# An antibody Fv against a Sphingomonas GFA family protein

The surface covered by this binder, on a GFA family protein from Sphingomonas, comprised two strands near the N-terminus, a loop leading into a short helix, and the neighbouring loops and strands. The binder was an antibody Fv, numbered here sequentially along each chain. All structures were computed, and every binding outcome was judged from those models rather than measured.

Target sequence: MALHGSCHCSAVSFKAPAPEQITRCNCTYCDRVGALWAYCPPEDFTLLSEPAALLTYVPNEGSHYSCSTCGMVTHGRSPNCEDRDGEKMSYNVRMDVDFDRTAIHIIDLDGRHQW

Starting heavy and light chains: VH: QVQLVQSGAEVKKPGASVKVSCKASGYDISKLVINWVRQAPGQGLEWIGWIDPDDGRTKYNEKFKGRVTMTRDTSISTAYMELSRLRSDDTAVYYCATLIVKDEYAEYYWGQGTLVTVSS VL: DIQMTQSPSSLSASVGDRVTITCKASQNINAILAWFQQKPGKAPKALIYSASRLESGVPSRFSGSGSGTDFTLTISSLQPEDFATYYCQQNRGYPPTFGQGTKLEIK

Predicted structure:
């Protein structure tokens, strides 16, 4: 099963594993964006759009990607953390409007006070 | 290295259907999206649609909706495109193609093409 | 649909010439444009993606430029193997669309 994400204008699209777990971070970036994050190894994430479809924002060590046309935040790269084995791709579950996430628990992260 | 190998040329009569296959090697087909594109003799290229072999999700160009069906069999790493109610202006070379993007690098891969001739 | 219009439709040139081919989109596609080369009886081969990025294994005599609606493909010194038909393709939106092609012939 896969999640098929697309920005609103369809210029950026990707596929990734259907998540079993969704994360919401309250750090100042994520809170402004309102994204719902899932994570997978880079080999499980497939970007279906050319690089020019993306804008890159690198506030710290990770990267966030948005559509260069409509501005939707679609995915990113998260740095290696002690509880993860290597770099991970993050993807915004909101980008698949057909994905039923009602049965999936959202884990809230307190990035504002810990990061 | 990804390689896309297509089924052989076909001759069909108007009103028939044709099913073209595209076999991927050198990459897990379930991680690709397979596009189908056609080229009529002496003409340019026209996108037909795509299939995600992992879950069978498709997107079709509206021009072909109702006549095209894309399917897959991941056990043999193969995607299919079937075009029904053929008419003479469907005569074309049909290609499968995929785009693989890693970091800032993009690679396009095309099958060798399948000539479909529709004649009475 | 986003229409892609190439100029010229055909072009005669000599080995060593500098050649430019243009592609115009009917609406802004940012830089989401690829260039393909096609020889008779063969599948298209990608040369350029994202308007200006060279595909792996493509000679440096090929270059691309442009953003928005106006794009160019340049061959700085034409070689015998470059005689082919060239297509641009936008991928900003569905359906992806191609230019009508530019046939480059030996003079």
């Amino acid at each position: 099963m896969a999640l098929h994400g697309s920005c609103h204008c369809s210029a950026v699209s990707f596929k990734a594993p259907a998540p079993e777990q969704i994360t919401r971070c309250n750090c100042t970036y994520c809170d402004r964006v309102g994204a719902l994050w899932a994570y997978c190894p880079p080999e499980d994430f497939t970007l279906l759009s050319e690089p020019a479809a993306l804008l890159t924002y690198v506030p710290n060590e990770g990267s966030h990607y948005s559509c260069s046309t409509c501005g939707m935040v679609t995915h990113g790269r998260s740095p290696n953390c002690e509880d993860r084995d290597g770099e991970k791709m993050s993807y915004n579950v909101r980008m698949d409007v057909d994905f039923d996430r009602t049965a999936i628990h959202i884990i809230d992260l307190d990035g504002r006070h810990q990061w | 290295q990804v390689q896309l190998v297509q089924s052989g040329a076909e001759v069909k009569k108007p009103g028939a259907s044709v099913k073209v296959s595209c076999k991927a090697s050198g990459y897990d087909i379930s991680k690709l999206v397979i596009n189908w594109v056609r080229q009529a003799p002496g003409q340019g290229l026209e996108w037909i649609g795509w299939i995600d072999p992992d879950d069978g999700r498709t997107k079709y160009n509206e021009k072909f909706k109702g006549r095209v069906t894309m399917t897959r069999d991941t056990s043999i790493s193969t995607a299919y495109m079937e075009l029904s109610r053929l008419r003479s202006d469907d005569t074309a070379v049909y290609y499968c193609a995929t785009l693989i993007v890693k970091d800032e690098y993009a690679e396009y891969y095309w099958g060798q093409g399948t000539l479909v001739t529709v004649s009475s | 649909d986003i229409q892609m219009t190439q100029s010229p439709s055909s072009l005669s040139a000599s080995v060593g010439d500098r050649v430019t081919i243009t592609c115009k989109a009917s609406q802004n596609i940012n830089a989401i444009l690829a260039w393909f080369q096609q020889k008779p009886g063969k599948a298209p081969k990608a040369l350029i993606y994202s308007a200006s990025r060279l595909e792996s294994g493509v000679p440096s005599r090929f270059s691309g430029s442009g953003s928005g609606t106006d794009f160019t493909l340049t061959i700085s010194s034409l070689q015998p193997e470059d005689f082919a038909t060239y297509y641009c393709q936008q991928n900003r939106g569905y359906p992806p669309t191609f230019g009508q092609g530019t046939k480059l012939e030996i003079k």

Each variant was made from the working design, the best obtained up to that point, and compared with it.

## The heavy chain at target H4 and K15

Heavy-chain V33→F + V101→T was predicted to enhance affinity. In CDR-H1, V33 had packed only on target L48, whereas the phenyl ring also reached H4, K15 and T46. In CDR-H3, T101 kept valine's packing on target L47 and P51, added E50, and hydrogen-bonded to the S49 backbone. Heavy-chain W50 also settled against target L48.

These gains apparently outweighed the loss of a salt bridge from heavy-chain R57 to target D96 and of light-chain hydrogen bonds to target S68 and A11. Neither substitution could be credited alone, and both entered the working design.

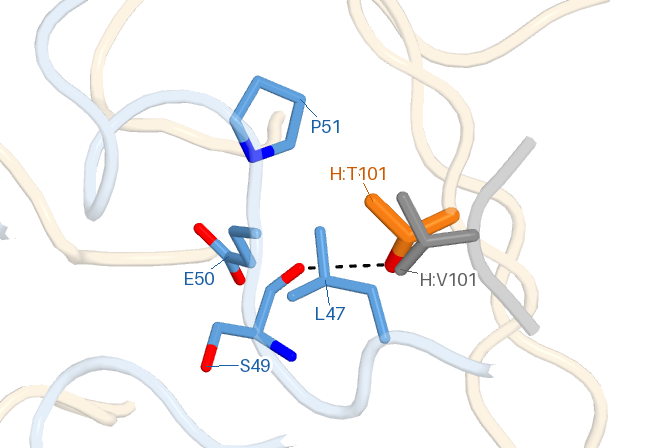
Heavy-chain V101→T beside target L47, S49, E50 and P51, with the old side chain gray, the new one orange and target residues blue. Throughout, dashed lines are the polar contacts of just the one model drawn; the text counts only contacts that most of the models share.

With heavy-chain R57→Y, the binder ranked above the working design in predicted binding. Both side chains packed on target H4, so the visible gains lay elsewhere in CDR-H2: D54 formed a salt bridge with target K15, and D55 a hydrogen bond to the target A2 backbone. Removing a positive charge may have freed these aspartates to engage the target. Y57 was carried forward.

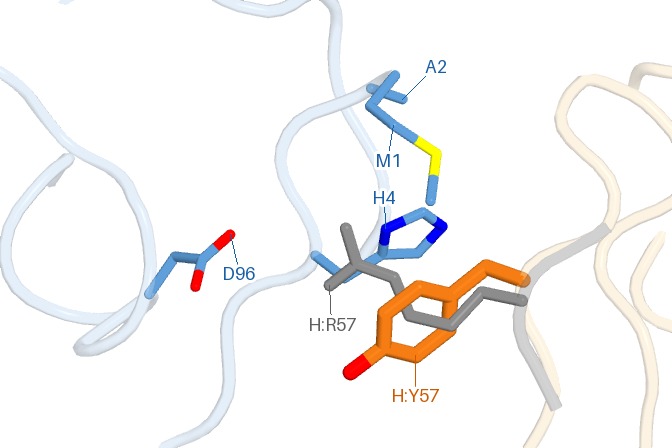
Heavy-chain R57→Y with target M1, A2, H4 and D96.

Heavy-chain F33→L + light-chain Y94→H bound far more weakly in the prediction and was discarded. Leucine retained only target L48 among the ring's partners, while histidine in CDR-L3 merely grazed target S10, on which tyrosine had packed. Heavy-chain K31 lost its hydrogen bond to target T46, W50 its packing on L48, and D54 its salt bridge with K15. The smaller side chains probably loosened both sites, although their shares could not be separated.

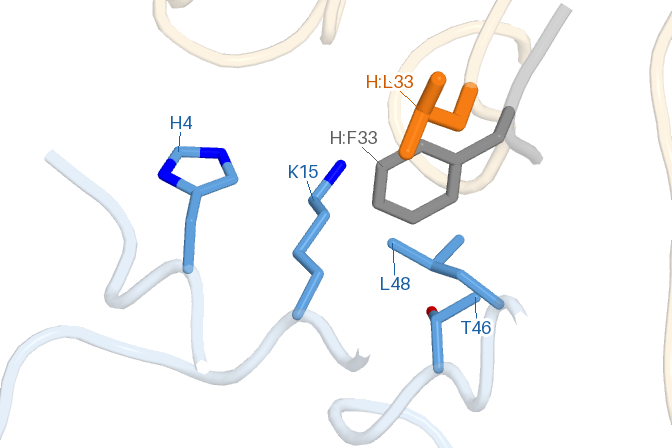
Heavy-chain F33→L with target H4, K15, T46 and L48.

## CDR-H3 and the region around target P51

For heavy-chain K102→E + Y105→R, the computed verdict was neutral. Position 102 made no lasting target contact with either charge, and position 105 only brushed target P51 before and after. Both seemed too peripheral in this variant to matter, and the working design was unchanged.

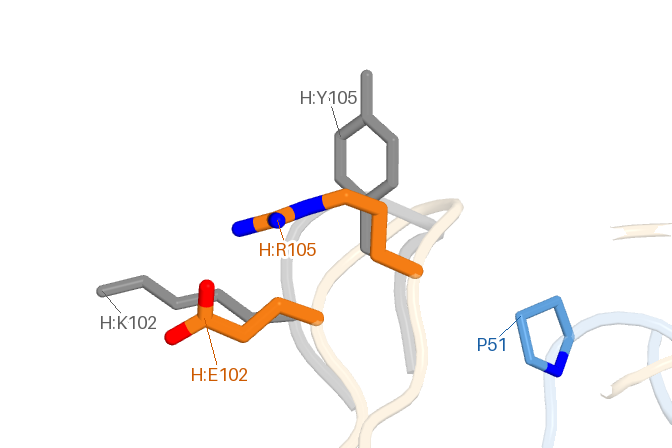
Heavy-chain K102→E and Y105→R with target P51.

Following heavy-chain L99→I + T101→V + Y105→E + light-chain A31→E, the binder was expected to hold the target less tightly. Valine, lacking threonine's hydroxyl, lost the hydrogen bond to the target S49 backbone; it still packed on L47 but no longer on P51. The other substituted positions stayed in marginal contact, although light-chain I32 gained packing on target E50.

The lost hydrogen bond was one plausible cause, and repulsion between light-chain E31 and nearby target E50 was another. The variant was set aside.

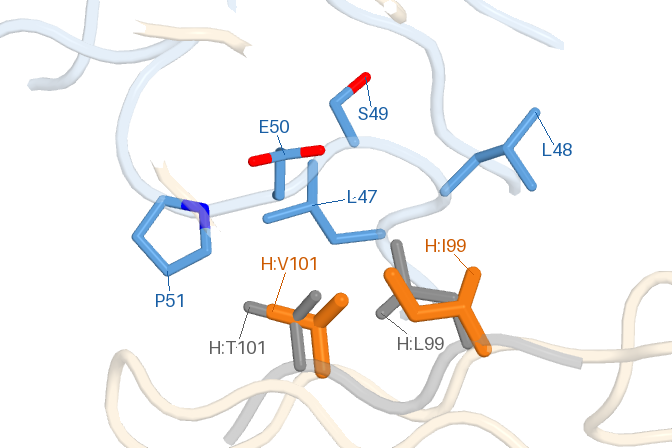
Heavy-chain L99→I and T101→V with target L47, L48, S49, E50 and P51.

Heavy-chain E104→G was classed as neutral for predicted affinity. Glutamate and glycine each made only glancing contact with target P51, suggesting that this side chain contributed little. Heavy-chain K31 gained packing on target E43, but the variant was not adopted.

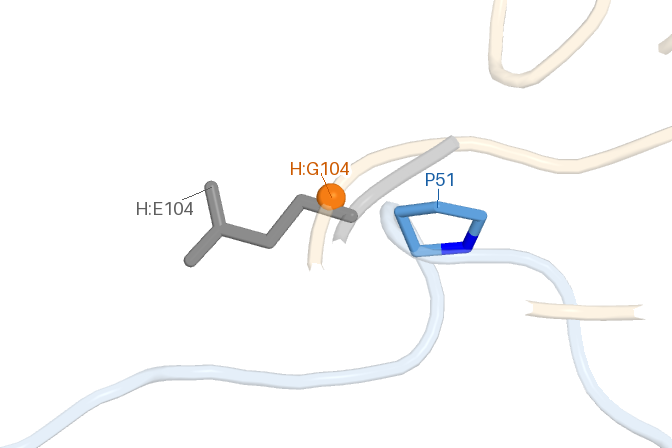
Heavy-chain E104→G with target P51.

With heavy-chain P53→L + K102→E + E104→N + light-chain E55→Q, predicted binding rose above that of the working design. This time E102 formed a salt bridge with target R77, a natural partner for a carboxylate. N104 remained at the fringe of target P51, and heavy-chain 53 and light-chain 55 had no steady contact before or after. Heavy-chain K31 exchanged its bonds to target E43, D44 and T46 for a hydrogen bond to the F45 backbone and packing on T46.

The new salt bridge offered a tempting explanation, but K102→E had already appeared in a neutral variant, and indirect effects of the other substitutions were possible. All four were carried forward.

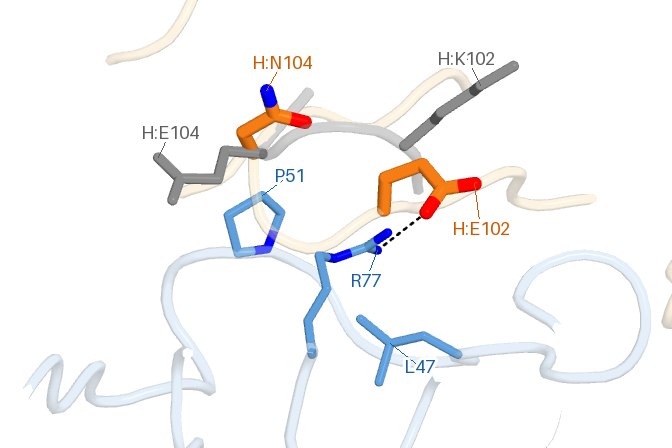
Heavy-chain K102→E and E104→N with target L47, P51 and R77.

## The central strands and the flanking loops

Heavy-chain F33→W was modelled to bind more weakly than the working design and was rejected. The indole still packed on target K15, T46 and L48 but lost H4, and heavy-chain S30 lost its backbone hydrogen bond to K15. The larger ring probably could not sit in the same space without disturbing CDR-H1.

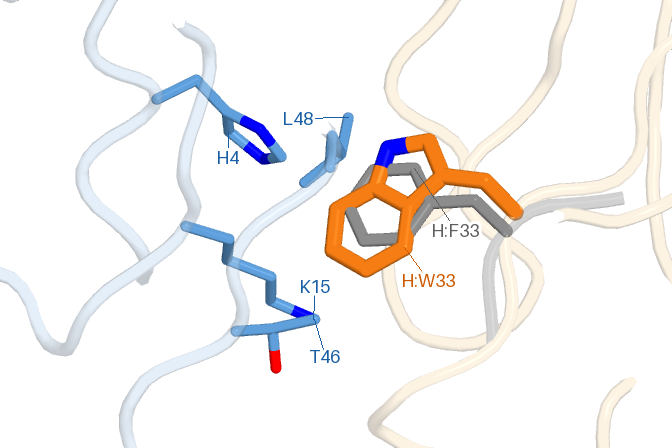
Heavy-chain F33→W with target H4, K15, T46 and L48.

For heavy-chain E102→D + Y108→I + light-chain N30→M + Y94→K, the predicted verdict was unfavorable. The shorter aspartate no longer formed a salt bridge with target R77, and isoleucine could not replace tyrosine's hydrogen bond to target E50. In CDR-L1, methionine merely packed on target S68 and T69, where asparagine had made hydrogen bonds. Lysine scarcely reached target S10.

New packing of heavy-chain L99 on target S49 evidently did not compensate. No single loss could be blamed, and the working design stood.

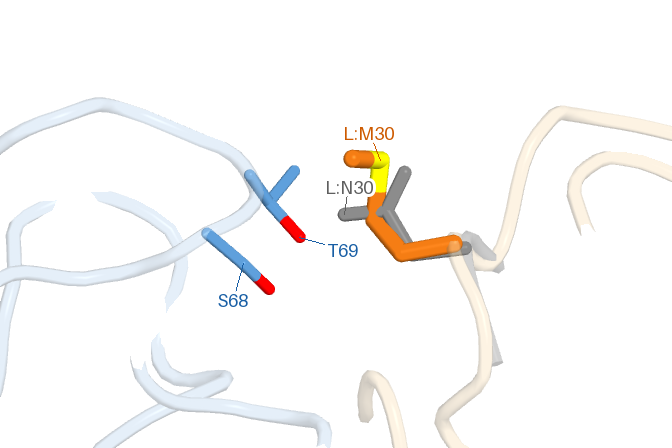
Light-chain N30→M with target S68 and T69.

Following heavy-chain F33→D + D52→Y + N104→I + Y108→N, predicted binding was far weaker, and the variant was dropped. The model could not place the binder reliably, so no new contacts could be read. The substitutions removed the phenyl ring from its site, the D52 carboxylate that paired with target K15, and the tyrosine that bonded to target E50; position 104 had been peripheral. Losing two neighbouring partners of K15 at once was a plausible, unproven cause.

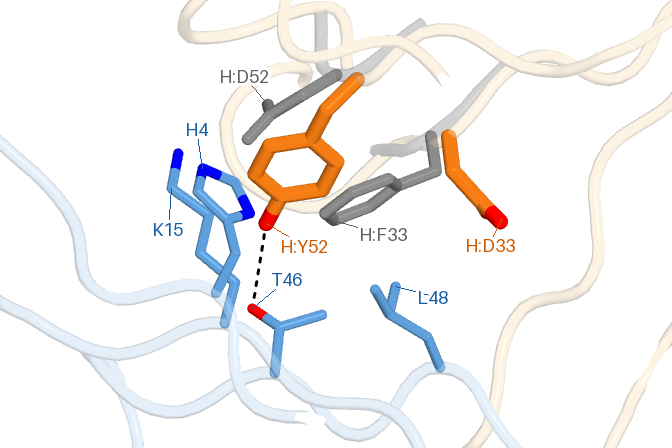
Heavy-chain F33→D and D52→Y with target H4, K15, T46 and L48.

Heavy-chain F33→I was predicted to reduce affinity. Like valine and leucine, isoleucine packed only on target L48, giving up H4, K15 and T46. Heavy-chain D55 and Y57 gained contacts at the target's N-terminus, apparently too little to compensate. This single substitution suggested that the position needed the reach of a flat ring as well as hydrophobicity, and F33 was retained.

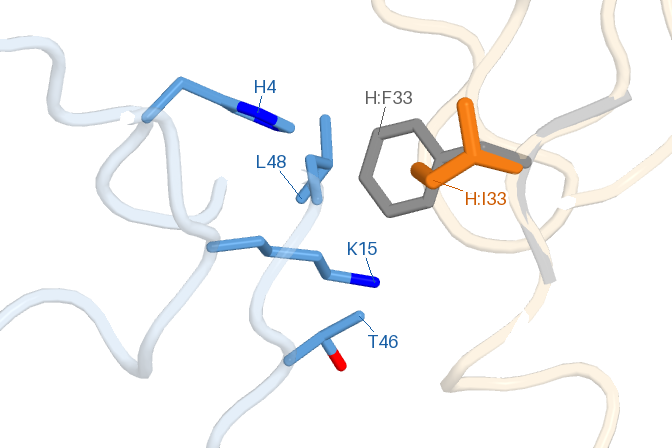
Heavy-chain F33→I with target H4, K15, T46 and L48.

## The light-chain loops

With light-chain L33→F, the binder ranked alongside the working design in predicted binding and was not adopted. Both side chains lay at the very edge of contact with target E50. Hydrogen bonds from heavy-chain Y108 to target E50 and from light-chain N30 to target S68 disappeared, suggesting that neither was indispensable.

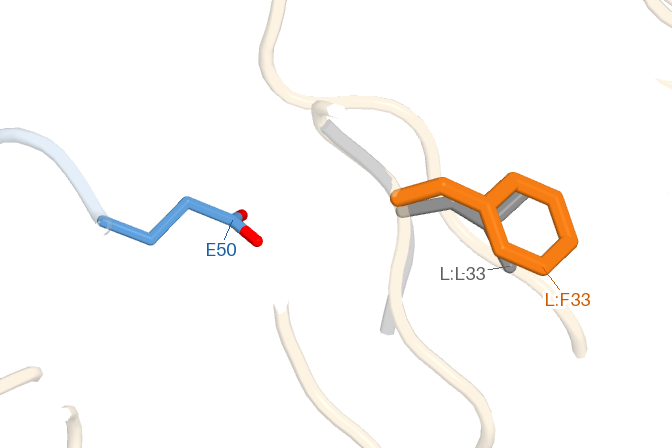
Light-chain L33→F with target E50.

Light-chain R92→Y bound more weakly in the model, so arginine stayed. R92 had packed on target T69 and made a backbone-to-backbone hydrogen bond with A11. Tyrosine packed on both but lost that bond, while adjacent light-chain N91 lost its hydrogen bond to target E50. Since a side chain affects a backbone bond only indirectly, the ring may have shifted CDR-L3.

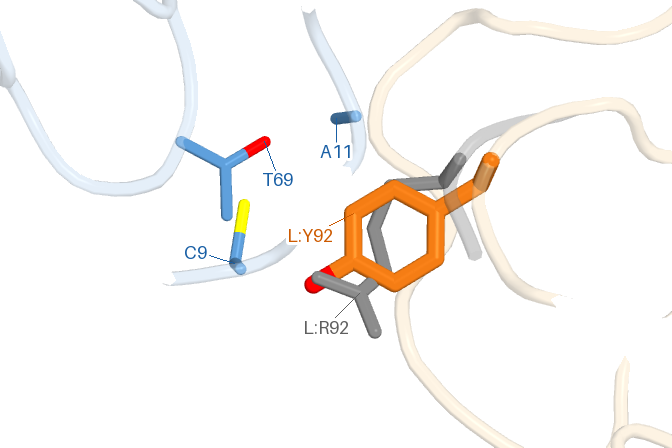
Light-chain R92→Y with target C9, A11 and T69.

## CDR-H3 beside target R77

For heavy-chain E102→W, the computed verdict was neutral. The salt bridge with target R77 vanished, and tryptophan only skimmed L47 and P51. New packing of heavy-chain K31 on target E43 and Y108 on E50 might have offset the loss, or the bridge might have been worth little. The working design kept E102.

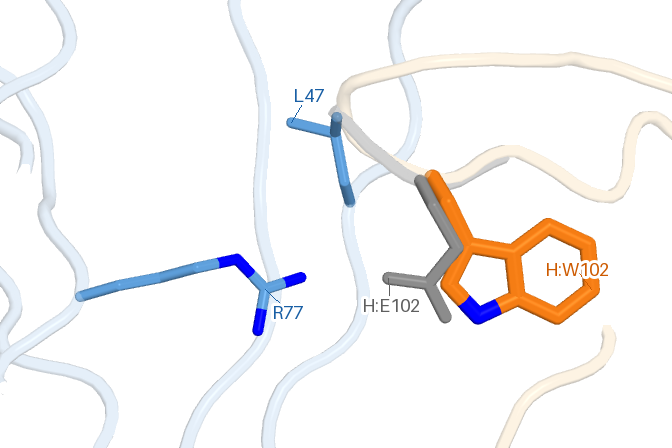
Heavy-chain E102→W with target L47 and R77.

Following heavy-chain E102→S, the binder was expected to bind about as tightly as the working design, which again stood. Serine also gave up the salt bridge, making only faint contact with target L47, S49 and P51, and nothing was gained elsewhere. The bridge therefore seemed dispensable, perhaps because exposed ion pairs gain little over hydration, or because heavy-chain D103 also paired with target R77.

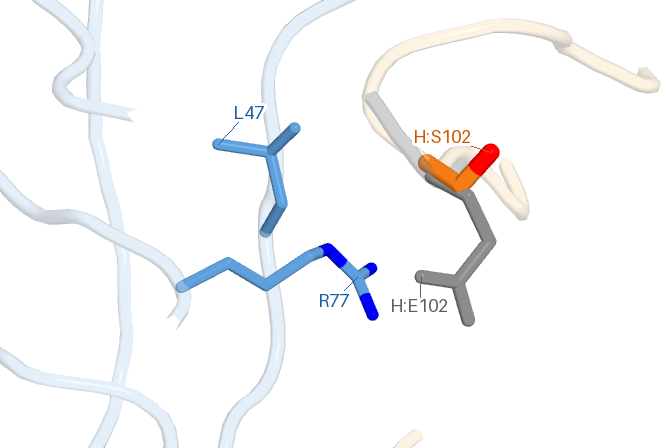
Heavy-chain E102→S with target L47 and R77.

## The interface as a whole

The best design carried heavy-chain V33→F + P53→L + R57→Y + V101→T + K102→E + E104→N + light-chain E55→Q. It was predicted to bind far better than the starting design, with a confidently modelled interface.

Final heavy and light chains: VH: QVQLVQSGAEVKKPGASVKVSCKASGYDISKLFINWVRQAPGQGLEWIGWIDLDDGYTKYNEKFKGRVTMTRDTSISTAYMELSRLRSDDTAVYYCATLITEDNYAEYYWGQGTLVTVSS VL: DIQMTQSPSSLSASVGDRVTITCKASQNINAILAWFQQKPGKAPKALIYSASRLQSGVPSRFSGSGSGTDFTLTISSLQPEDFATYYCQQNRGYPPTFGQGTKLEIK

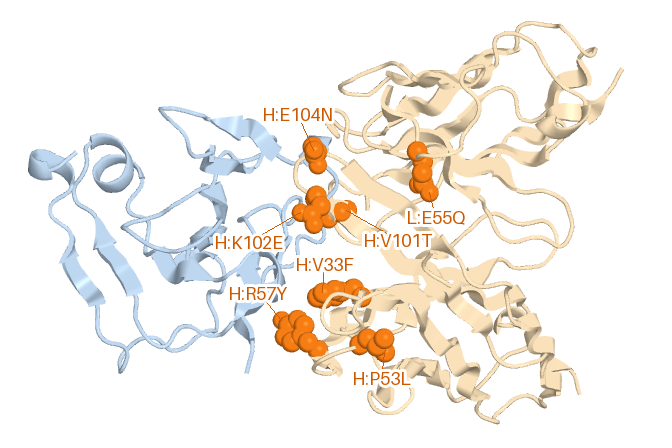
The final complex, with the target pale blue, the binder pale orange and side chains that differ from the start as orange spheres.

The predictions favored a phenyl ring at heavy-chain 33, spanning target H4, K15, T46 and L48; isoleucine reached too little, and tryptophan seemed too large. Beside it, they favored tyrosine over arginine at heavy-chain 57, with aspartates at 52 and 54 facing target K15. Threonine at heavy-chain 101 suited the exposed backbone around target S49, although it was never tested alone.

In the light chain, the models favored arginine over tyrosine at 92, preserving the backbone bond to target A11. Light-chain N30 and Y94, and heavy-chain Y108, were prudent to keep, though they were replaced only in combinations. Heavy-chain 102 and 104 and light-chain 33 tolerated the single substitutions tried. Overall, the predictions favored a closely fitted aromatic centre bordered by polar partners, and disfavored resizing that ring or stripping several surrounding contacts at once.